Side-chain swaps in a nanobody against a MarR family regulator

The target is the MarR family EPS-associated transcriptional regulator from an Omnitrophica bacterium.

Target sequence: MIEQAPREEILHIIRHLEDDPAATQRVLSNRLDISLGKTNYLLKELVKKGFIKVQSFSHNSGKLQKVNYLLTKEGFEERLRLTGYFLKAKEEEYNKMKKDWELLTNSPTQYSSSEVEKKPRRLLRLS

Starting nanobody, numbered sequentially along the chain: QVQLVESGGGLVQAEGSLRLSCLVSGDISYWLSMGWYRQAPGKQREFVARIRYYGSTSYADSVRGRFTISKDNSKKTLYLQMGSLQPEDTAVYYCRLVSGELYWGQGTQVTVSS

Folding the sequences together gives this model.
């Protein structure tokens, strides 16, 4: 963690598990558009690091047992840290892209649509 | 330990209203979300509404605009205000809390007559 940039997929997995601890690996894989193998790997890493725990349970419908991926207190704290990290990273990416756009147009008014520029700024301010 | 006790269910006519309550007892050092789920006879339990620790709410499409989830921290109580009730809303309603464990209440019956 300290030595490497965090993975955005980790944040997305944690966010999904906040809402739905019973999400299957297949559901997570589809929602994040990553392979089932990568999903399994990331979940195992989250367990190893103590950010989630796995809990088995039986379903009343007569189906075989299912598992819950429950966020630990450490996982909840990591969720907050990752959100802050990626918020800052995306702000830097936005500023870079805005500079590039200004350079490509050779003028701030070359496309002459203030509506496009206002929409991104309003969304950033409202979030 | 943490326990969830639902109340406020009952029989109500179509277009009527009910307010469900879920009292949380016990000590919780942190929580992630609280919500309501429901299960009609012969159907799987389905999501109804959720409120997250940072205040964001989510609703199933079938109840959006008719139901409102809220929480009173001083009373340790989660609410579901149900309006414009229809017979299709007939189900057992369950309170759920996610913290580091997954807690469910025993459920409260809501029956909407036509």
């Amino acid at each position: 963690m300290i030595e490497q940039a965090p993975r955005e997929e980790i944040l997305h997995i944690i966010r999904h598990l906040e809402d739905d601890p019973a999400a299957t690996q297949r559901v997570l894989s589809n929602r994040l558009d990553i392979s089932l193998g990568k999903t399994n790997y990331l979940l195992k890493e989250l367990v190893k690091k103590g950010f989630i725990k796995v809990q088995s349970f039986s379903h009343n419908s007569g189906k075989l047992q299912k598992v819950n991926y429950l966020l630990t207190k450490e996982g909840f704290e990591e969720r907050l840290r990752l959100t802050g990290y990626f918020l800052k990273a995306k702000e830097e990416e936005y500023n870079k892209m805005k500079k590039d756009w200004e350079l490509l147009t050779n003028s701030p008014t070359q496309y002459s649509s203030s509506e496009v520029e206002k929409k991104p700024r309003r969304l950033l301010r409202l979030s | 330990q943490v326990q969830l006790v639902e109340s406020g269910g009952g029989l109500v006519q179509a277009e009527g209203s009910l307010r469900l309550s879920c009292l949380v007892s016990g000590d919780i050092s942190y929580w992630l979300s609280m919500g309501w789920y429901r299960q009609a006879p012969g159907k799987q339990r389905e999501f109804v509404a959720r409120i997250r620790y940072y205040g964001s709410t989510s609703y199933a499409d079938s109840v959006r605009g008719r139901f409102t989830i809220s929480k009173d921290n001083s009373k340790k109580t989660l609410y579901l205000q149900m309006g414009s009730l229809q017979p299709e809303d007939t189900a057992v309603y369950y309170c759920r809390l996610v913290s580091g464990e997954l807690y469910w209440g025993q459920g409260t019956q809501v029956t909407v007559s036509s």

Every structure and binding effect described here is computed rather than measured.

The binder's Arg96, in CDR3, hydrogen-bonds to the backbone of target Asp19. True or false: compared with the starting design, Arg96Tyr changes binding very little?

Prediction: False; binding deteriorates sharply. The variant has no reliable placement on the target. A bulky, neutral ring may fit poorly where a flexible, positive side chain approaches an acidic residue. The starting design remains the running best.

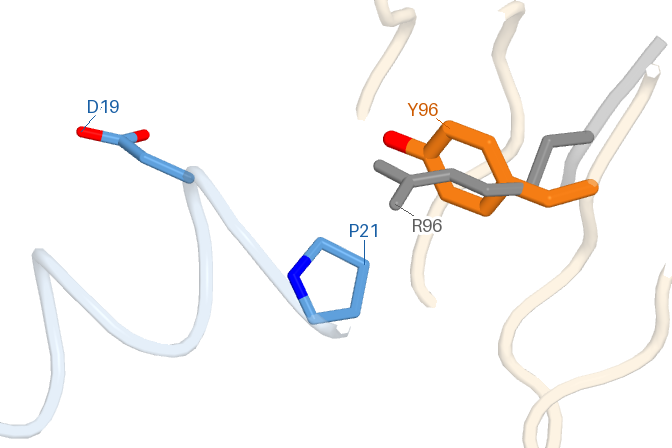
Arg96Tyr beside target Asp19 and Pro21, with the old side chain gray, the new one orange and target residues blue. Only one of the repeated predictions is pictured each time, with dashes for its possible hydrogen bonds; the text follows the consensus of the predictions, so the two can differ.

The binder's Arg52, in CDR2, forms a salt bridge with target Asp19. What is the expected binding outcome of Arg52Gln?

Prediction: Probably diminished binding. Gln52 offers Asp19 only a hydrogen bond, while binder Arg50 loses its salt bridge to that aspartate and Arg96 its bond to the backbone. Removing one charge seems to loosen the whole cluster, and Arg52 stays.

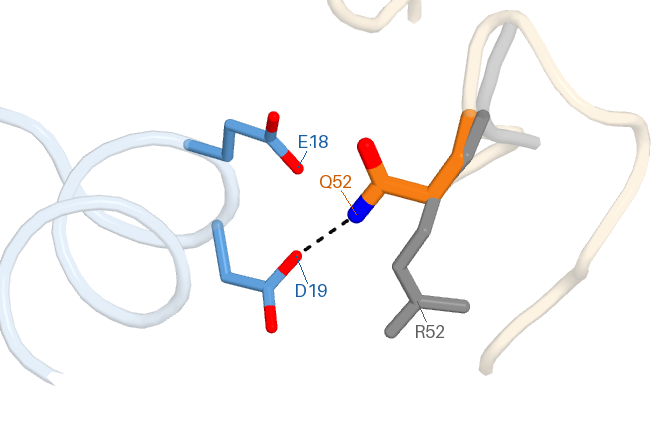
Arg52Gln with target Glu18 and Asp19.

In the binder's CDR1, Tyr30 rests against target Thr72 and Lys73 and hydrogen-bonds to the backbone of Leu71 and Lys73. Binder Ser33 only grazes target Glu18. Is Tyr30Phe/Ser33Trp favourable or unfavourable for binding?

Prediction: Favourable, and this variant becomes the running best. Phe30 gives up the hydrogen bonds but lies against target Thr72, Lys73 and Phe76. Trp33 hydrogen-bonds to the backbone of target Glu18 and leans on Asp19. Binder Leu102 now meets target Asn68 and Leu70, while binder Tyr53, Arg96 and Val98 lose their respective interactions with target Leu80, Asp19 and Pro21. The indole plausibly spans a gap that serine cannot, though this variant alone cannot separate the swaps.

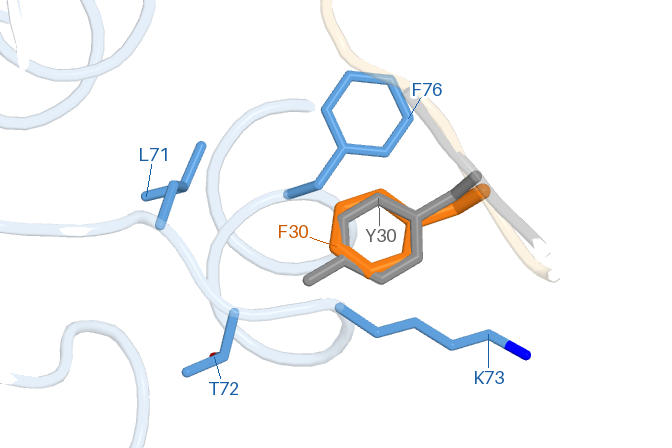
Tyr30Phe with target Leu71, Thr72, Lys73 and Phe76.

Binder Leu32 nestles against target Glu18, Leu71 and Phe76. Binder Arg50 lies against target Asp19, making a salt bridge and a hydrogen bond to its backbone. So if I introduce Leu32Ala/Arg50Gly, does binding go down?

Prediction: Yes, it drops steeply, and no dependable complex emerges. Trimming both side chains probably strips away hydrophobic and polar contacts together, in unknown proportions. Neither swap is kept.

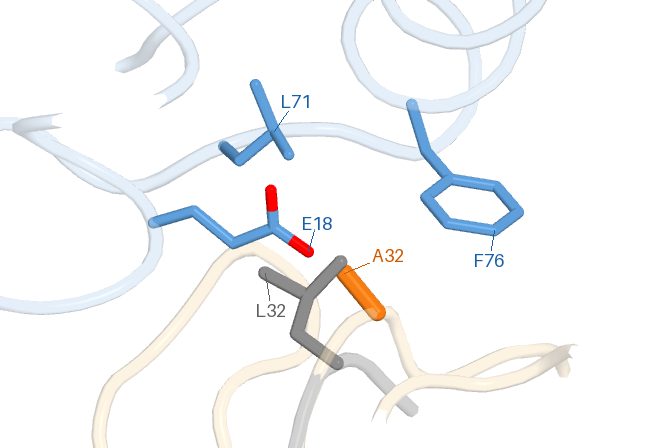
Leu32Ala with target Glu18, Leu71 and Phe76.

In the running best, binder Arg52 still pairs with the charge of target Asp19. Does Arg52His damage binding to the target?

Prediction: It does; binding suffers. His52 makes a hydrogen bond to Asp19 in place of the salt bridge. Histidine is shorter and mostly uncharged at neutral pH, which likely makes it a poorer partner for a carboxylate. Arginine is retained.

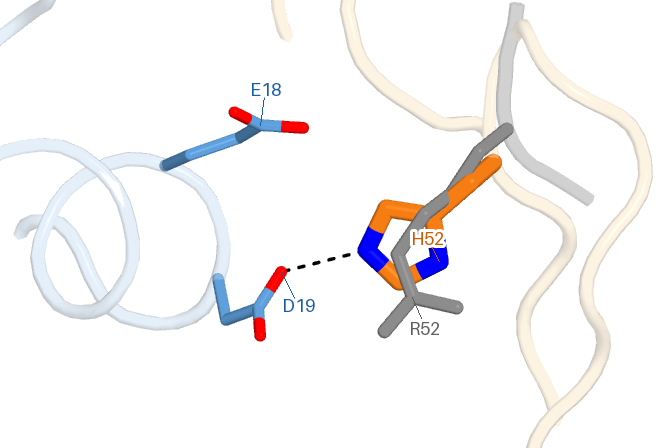
Arg52His with target Glu18 and Asp19.

In the binder's CDR2, Tyr53 brushes target Phe76, and Tyr54 sits against target Phe76 and Leu80. True or false: compared with the running best, Tyr53Gln/Tyr54Asn changes binding very little?

Prediction: False; binding deteriorates greatly, and the variant is dropped. Gln53 still only skims Phe76, Asn54 makes no lasting contact, and binder Arg50 loses its salt bridge to target Asp19. Losing the ring at position 54 from a hydrophobic patch is a plausible cause, although that swap is not tested alone.

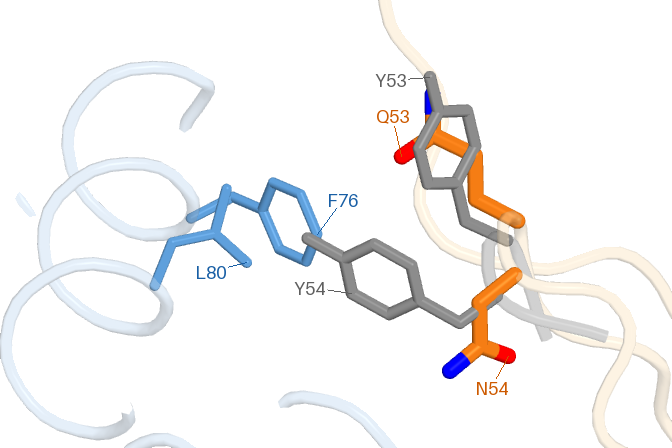
Tyr53Gln/Tyr54Asn with target Phe76 and Leu80.

Gly100, in the binder's CDR3, hydrogen-bonds through its backbone to target Lys53. What is the expected binding outcome of Gly100Glu?

Prediction: Probably unchanged binding. Glu100 keeps that bond, touches target Thr72 and hydrogen-bonds to the backbone of Lys73. It also comes near the like charge of target Glu74, and binder Arg50 loses its salt bridge to target Asp19. Gains and costs may cancel, and the running best stands.

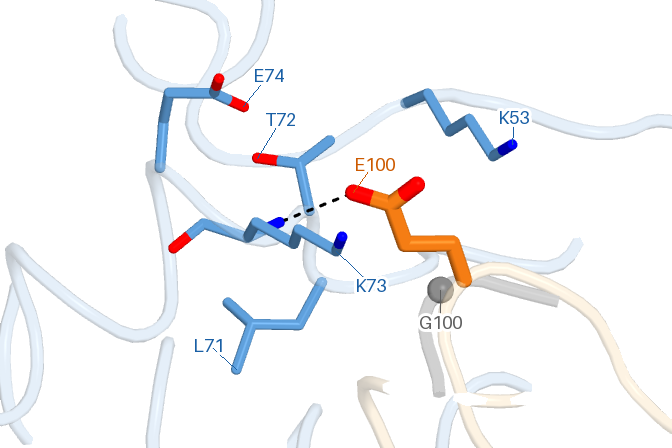
Gly100Glu with target Lys53, Thr72, Lys73 and Glu74.

Binder Trp33 bonds to the backbone of target Glu18 and rests on Asp19, the salt-bridge partner of binder Arg52. Is Trp33Arg/Arg52Lys favourable or unfavourable for binding?

Prediction: Strongly unfavourable. The variant finds no convincing position on the target and is discarded. Extra positive charge near these acidic residues apparently cannot make up for the shapes of the original side chains, though either swap could be responsible.

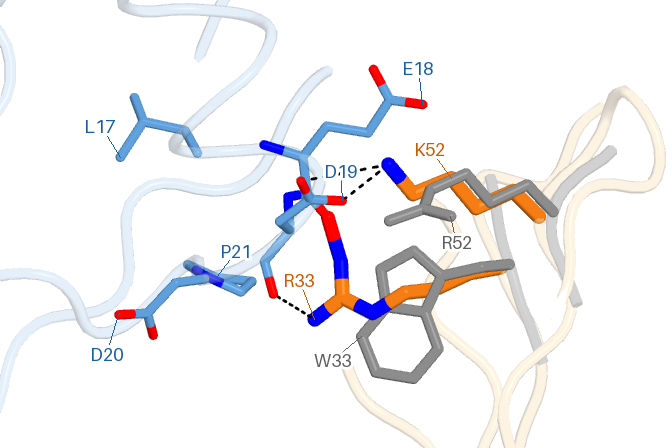
Trp33Arg/Arg52Lys with target Glu18, Asp19 and Asp20.

Binder Phe30 lies against target Thr72, Lys73 and Phe76. So if I introduce Phe30Tyr, does binding go down?

Prediction: No, it holds about steady, and Phe30 stays. Tyr30 keeps those contacts and regains its hydrogen bonds to the backbone of target Leu71 and Lys73. These may only repay the cost of taking the hydroxyl out of water. Since the two rings do about equally well, the earlier gain from Tyr30Phe/Ser33Trp probably comes from Trp33.

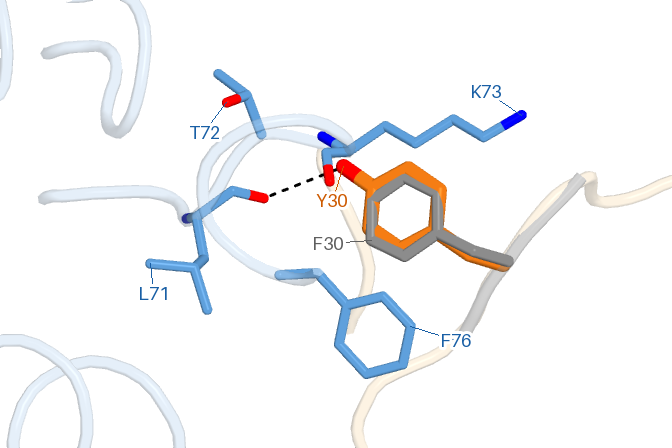
Phe30Tyr with target Leu71, Thr72, Lys73 and Phe76.

Binder Arg50 and Arg52 both form salt bridges with target Asp19, and Arg50 also bonds to its backbone. Does Arg50Ala/Arg52Lys damage binding to the target?

Prediction: It does; binding suffers, and both arginines remain. Lys52 preserves its salt bridge and binder Glu101 gains a hydrogen bond to target Gln55, but Ala50 has no stable contact. The cost may come from the space left at position 50, from lysine's different geometry at 52, or from both.

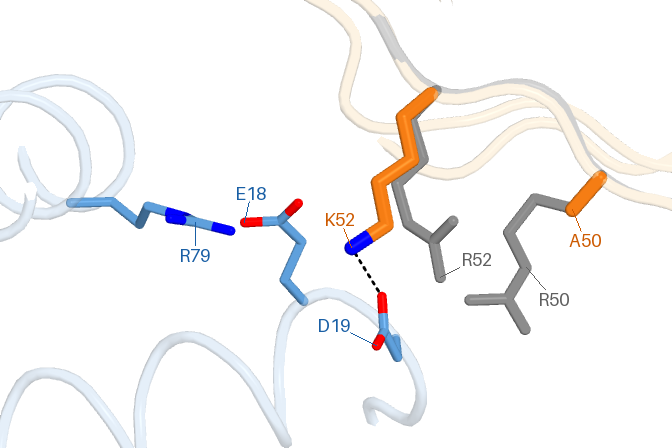
Arg50Ala/Arg52Lys with target Glu18, Asp19 and Arg79.

Binder Phe30 touches target Thr72, Lys73 and Phe76, and binder Leu32 touches target Glu18, Leu71 and Phe76. True or false: compared with the running best, Phe30Pro/Leu32Ile changes binding very little?

Prediction: False; binding deteriorates severely, leaving no trustworthy bound arrangement. Proline removes the aromatic ring and constrains the backbone, while isoleucine branches closer to the backbone than leucine does. Either could spoil the fit of CDR1, and neither is carried forward.

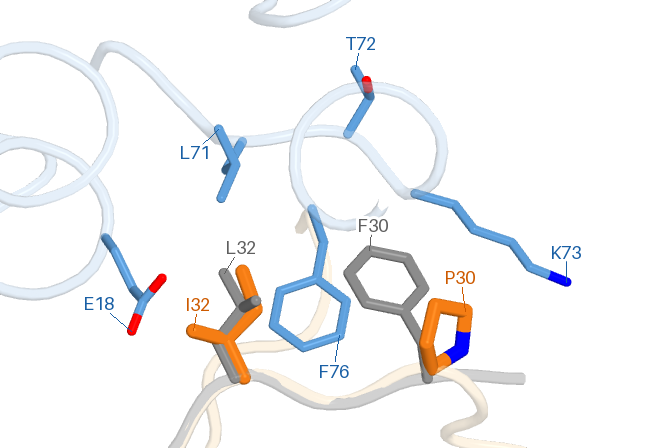
Phe30Pro/Leu32Ile laid onto the earlier design's pose, with target Glu18, Leu71, Thr72, Lys73 and Phe76.

Binder Phe30 sits along target Thr72, Lys73 and Phe76, while the backbone of binder Gly100 bonds to target Lys53. What is the expected binding outcome of Phe30Trp/Gly100Leu?

Prediction: Probably much diminished binding. The variant cannot be placed with any certainty and is set aside. Both swaps add bulk near the same stretch of the target, so crowding is a reasonable guess, with no contacts to confirm it.

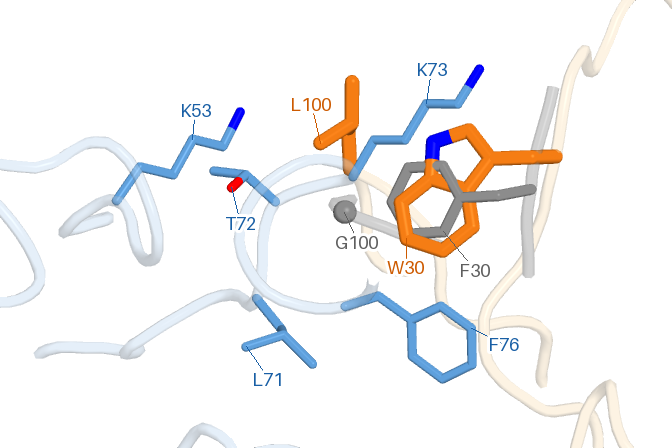
Phe30Trp/Gly100Leu with target Lys53, Thr72, Lys73 and Phe76.

Binder Arg50 engages both the carboxylate and the backbone of target Asp19. Is Arg50Met favourable or unfavourable for binding?

Prediction: Neither; it looks neutral, and the running best is unchanged. Met50 hardly reaches Asp19, so the contacts do not explain why so little is lost. Charge seems less important at binder position 50 than at 52, and a long neutral side chain may be enough.

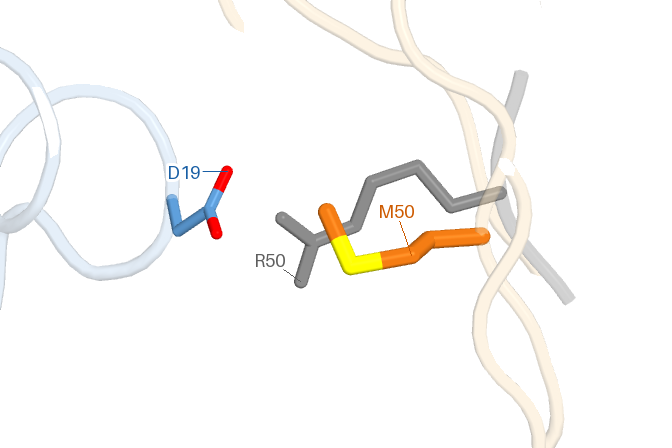
Arg50Met with target Asp19.

Binder Arg50 holds target Asp19 by a salt bridge and a bond to its backbone, and binder Tyr53 makes glancing contact with target Phe76. So if I introduce Arg50Lys/Tyr53Asn, does binding go down?

Prediction: No, it goes up, giving a new running best. Lys50 keeps both polar links to Asp19, and Asn53 settles against Phe76. Binder Tyr54 gains hydrogen bonds to target Glu18 and Arg79, while binder Trp33 stops leaning on target Asp19. The smaller side chains may let CDR2 seat better, but neither swap can take the credit alone.

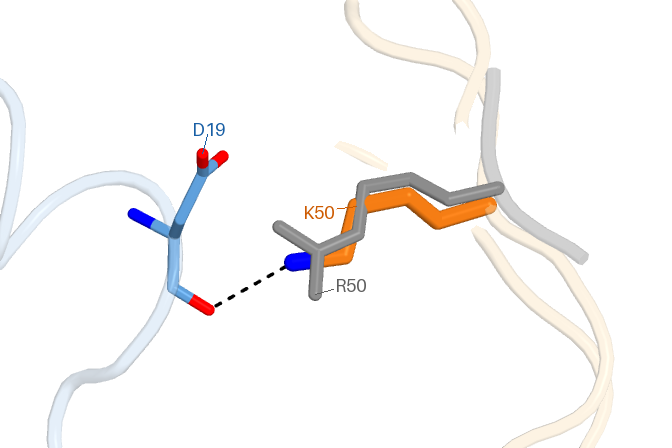
Arg50Lys with target Asp19.

Binder Arg52 keeps its salt bridge to target Asp19, now alongside binder Lys50. Does Arg52Asn damage binding to the target?

Prediction: It does; binding suffers badly, and no credible complex forms. Asparagine is short and neutral. Taken with the glutamine and histidine variants, this suggests that the position needs both reach and positive charge. Arg52 stays.

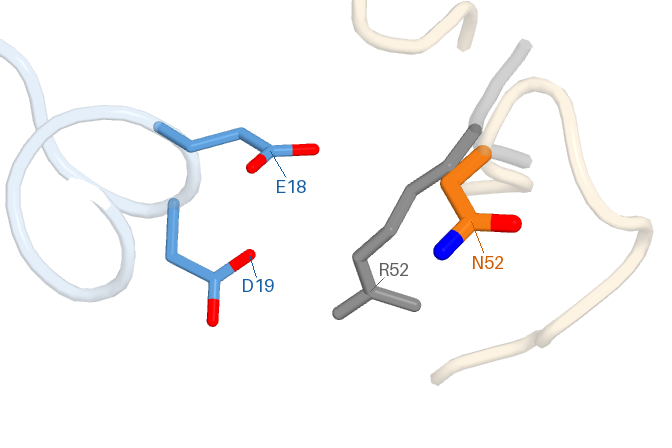
Arg52Asn with target Glu18 and Asp19.

Binder Phe30 rests against target Thr72, Lys73 and Phe76, and binder Trp33 bonds to the backbone of target Glu18. True or false: compared with the running best, Phe30Leu/Trp33Gln changes binding very little?

Prediction: False; binding deteriorates sharply, with no well-defined position on the target. Leucine is still hydrophobic and glutamine can still donate a hydrogen bond, so the broad, rigid shape of one or both rings may be what matters. Both rings are kept.

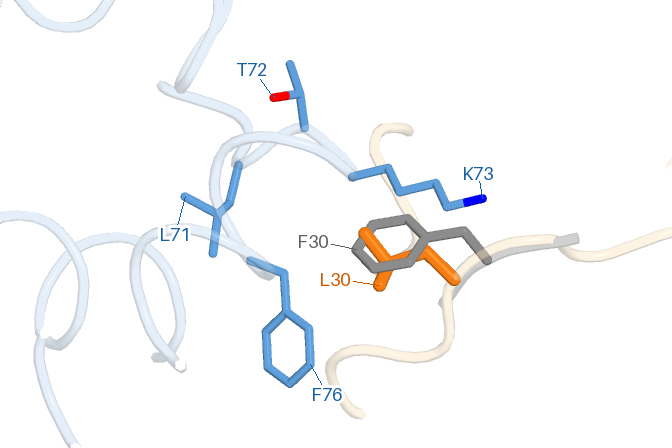
Phe30Leu with target Leu71, Thr72, Lys73 and Phe76.

In the running best, which now carries Lys50 and Asn53, Gly100 still bonds through its backbone to target Lys53. What is the expected binding outcome of Gly100Glu here?

Prediction: Probably improved binding, and the variant becomes the running best. As before, Glu100 keeps the backbone bond, touches target Thr72, bonds to the backbone of Lys73 and lies near Glu74. This time it also takes over the salt bridge to target Lys53 from binder Glu101, and no bridge to target Asp19 is lost. Those differences may explain why a previously neutral swap helps in this setting.

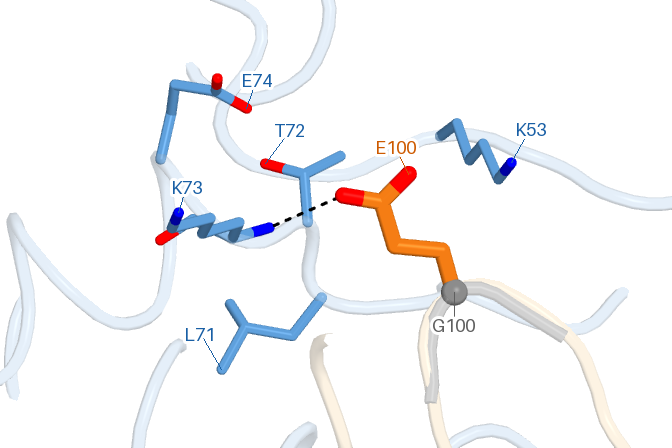
Gly100Glu with target Lys53, Thr72, Lys73 and Glu74.

Binder Trp33 donates a hydrogen bond to the backbone of target Glu18. Is Trp33Met favourable or unfavourable for binding?

Prediction: Unfavourable, so Trp33 remains. Met33 lies against target Glu18 and Asp19 without the hydrogen bond. Binder Leu32 gains contact with target Glu18, while binder Leu102 loses target Asn68. Contact from a flexible side chain seems a poor substitute for a rigid ring bearing a donor.

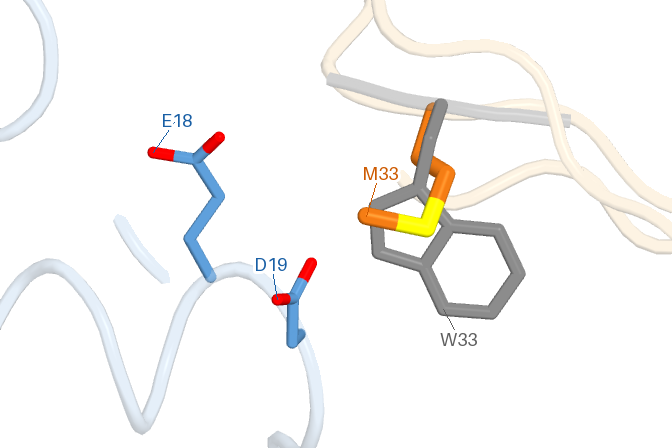
Trp33Met with target Glu18 and Asp19.

The overall best design carries Tyr30Phe/Ser33Trp/Arg50Lys/Tyr53Asn/Gly100Glu. It is predicted to bind far better than the starting nanobody, with a confidently modelled interface.

Final sequence: QVQLVESGGGLVQAEGSLRLSCLVSGDISFWLWMGWYRQAPGKQREFVAKIRNYGSTSYADSVRGRFTISKDNSKKTLYLQMGSLQPEDTAVYYCRLVSEELYWGQGTQVTVSS

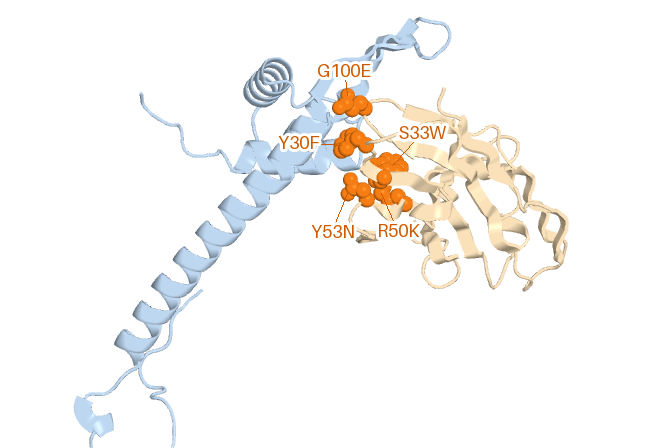
The whole final complex, with the target pale blue, the binder pale orange and the side chains that differ from the start as orange spheres.

What does this target want from a binder? At target Glu18 and Asp19, the predictions favour tryptophan at binder position 33, bonding to the backbone, and arginine at 52, supplying a salt bridge. Binder position 50 is more forgiving, accepting the long side chains of arginine, lysine or methionine.

Around target Leu71 to Phe76, they favour phenylalanine or tyrosine at binder position 30, with Leu32, Asn53 and Tyr54 gathered around the target's aromatic ring, though the evidence for those three comes from paired swaps. In CDR3, Glu100 is favoured when it can pair with target Lys53, and binder Leu102 adds contact with target Asn68 and Leu70.

The predictions argue against shorter, neutral residues at binder position 52, methionine at 33 and tyrosine at 96. They also disfavour paired swaps that remove the rings at 30, 33 or 54, truncate 32 and 50 together, or enlarge 30 and 100 together.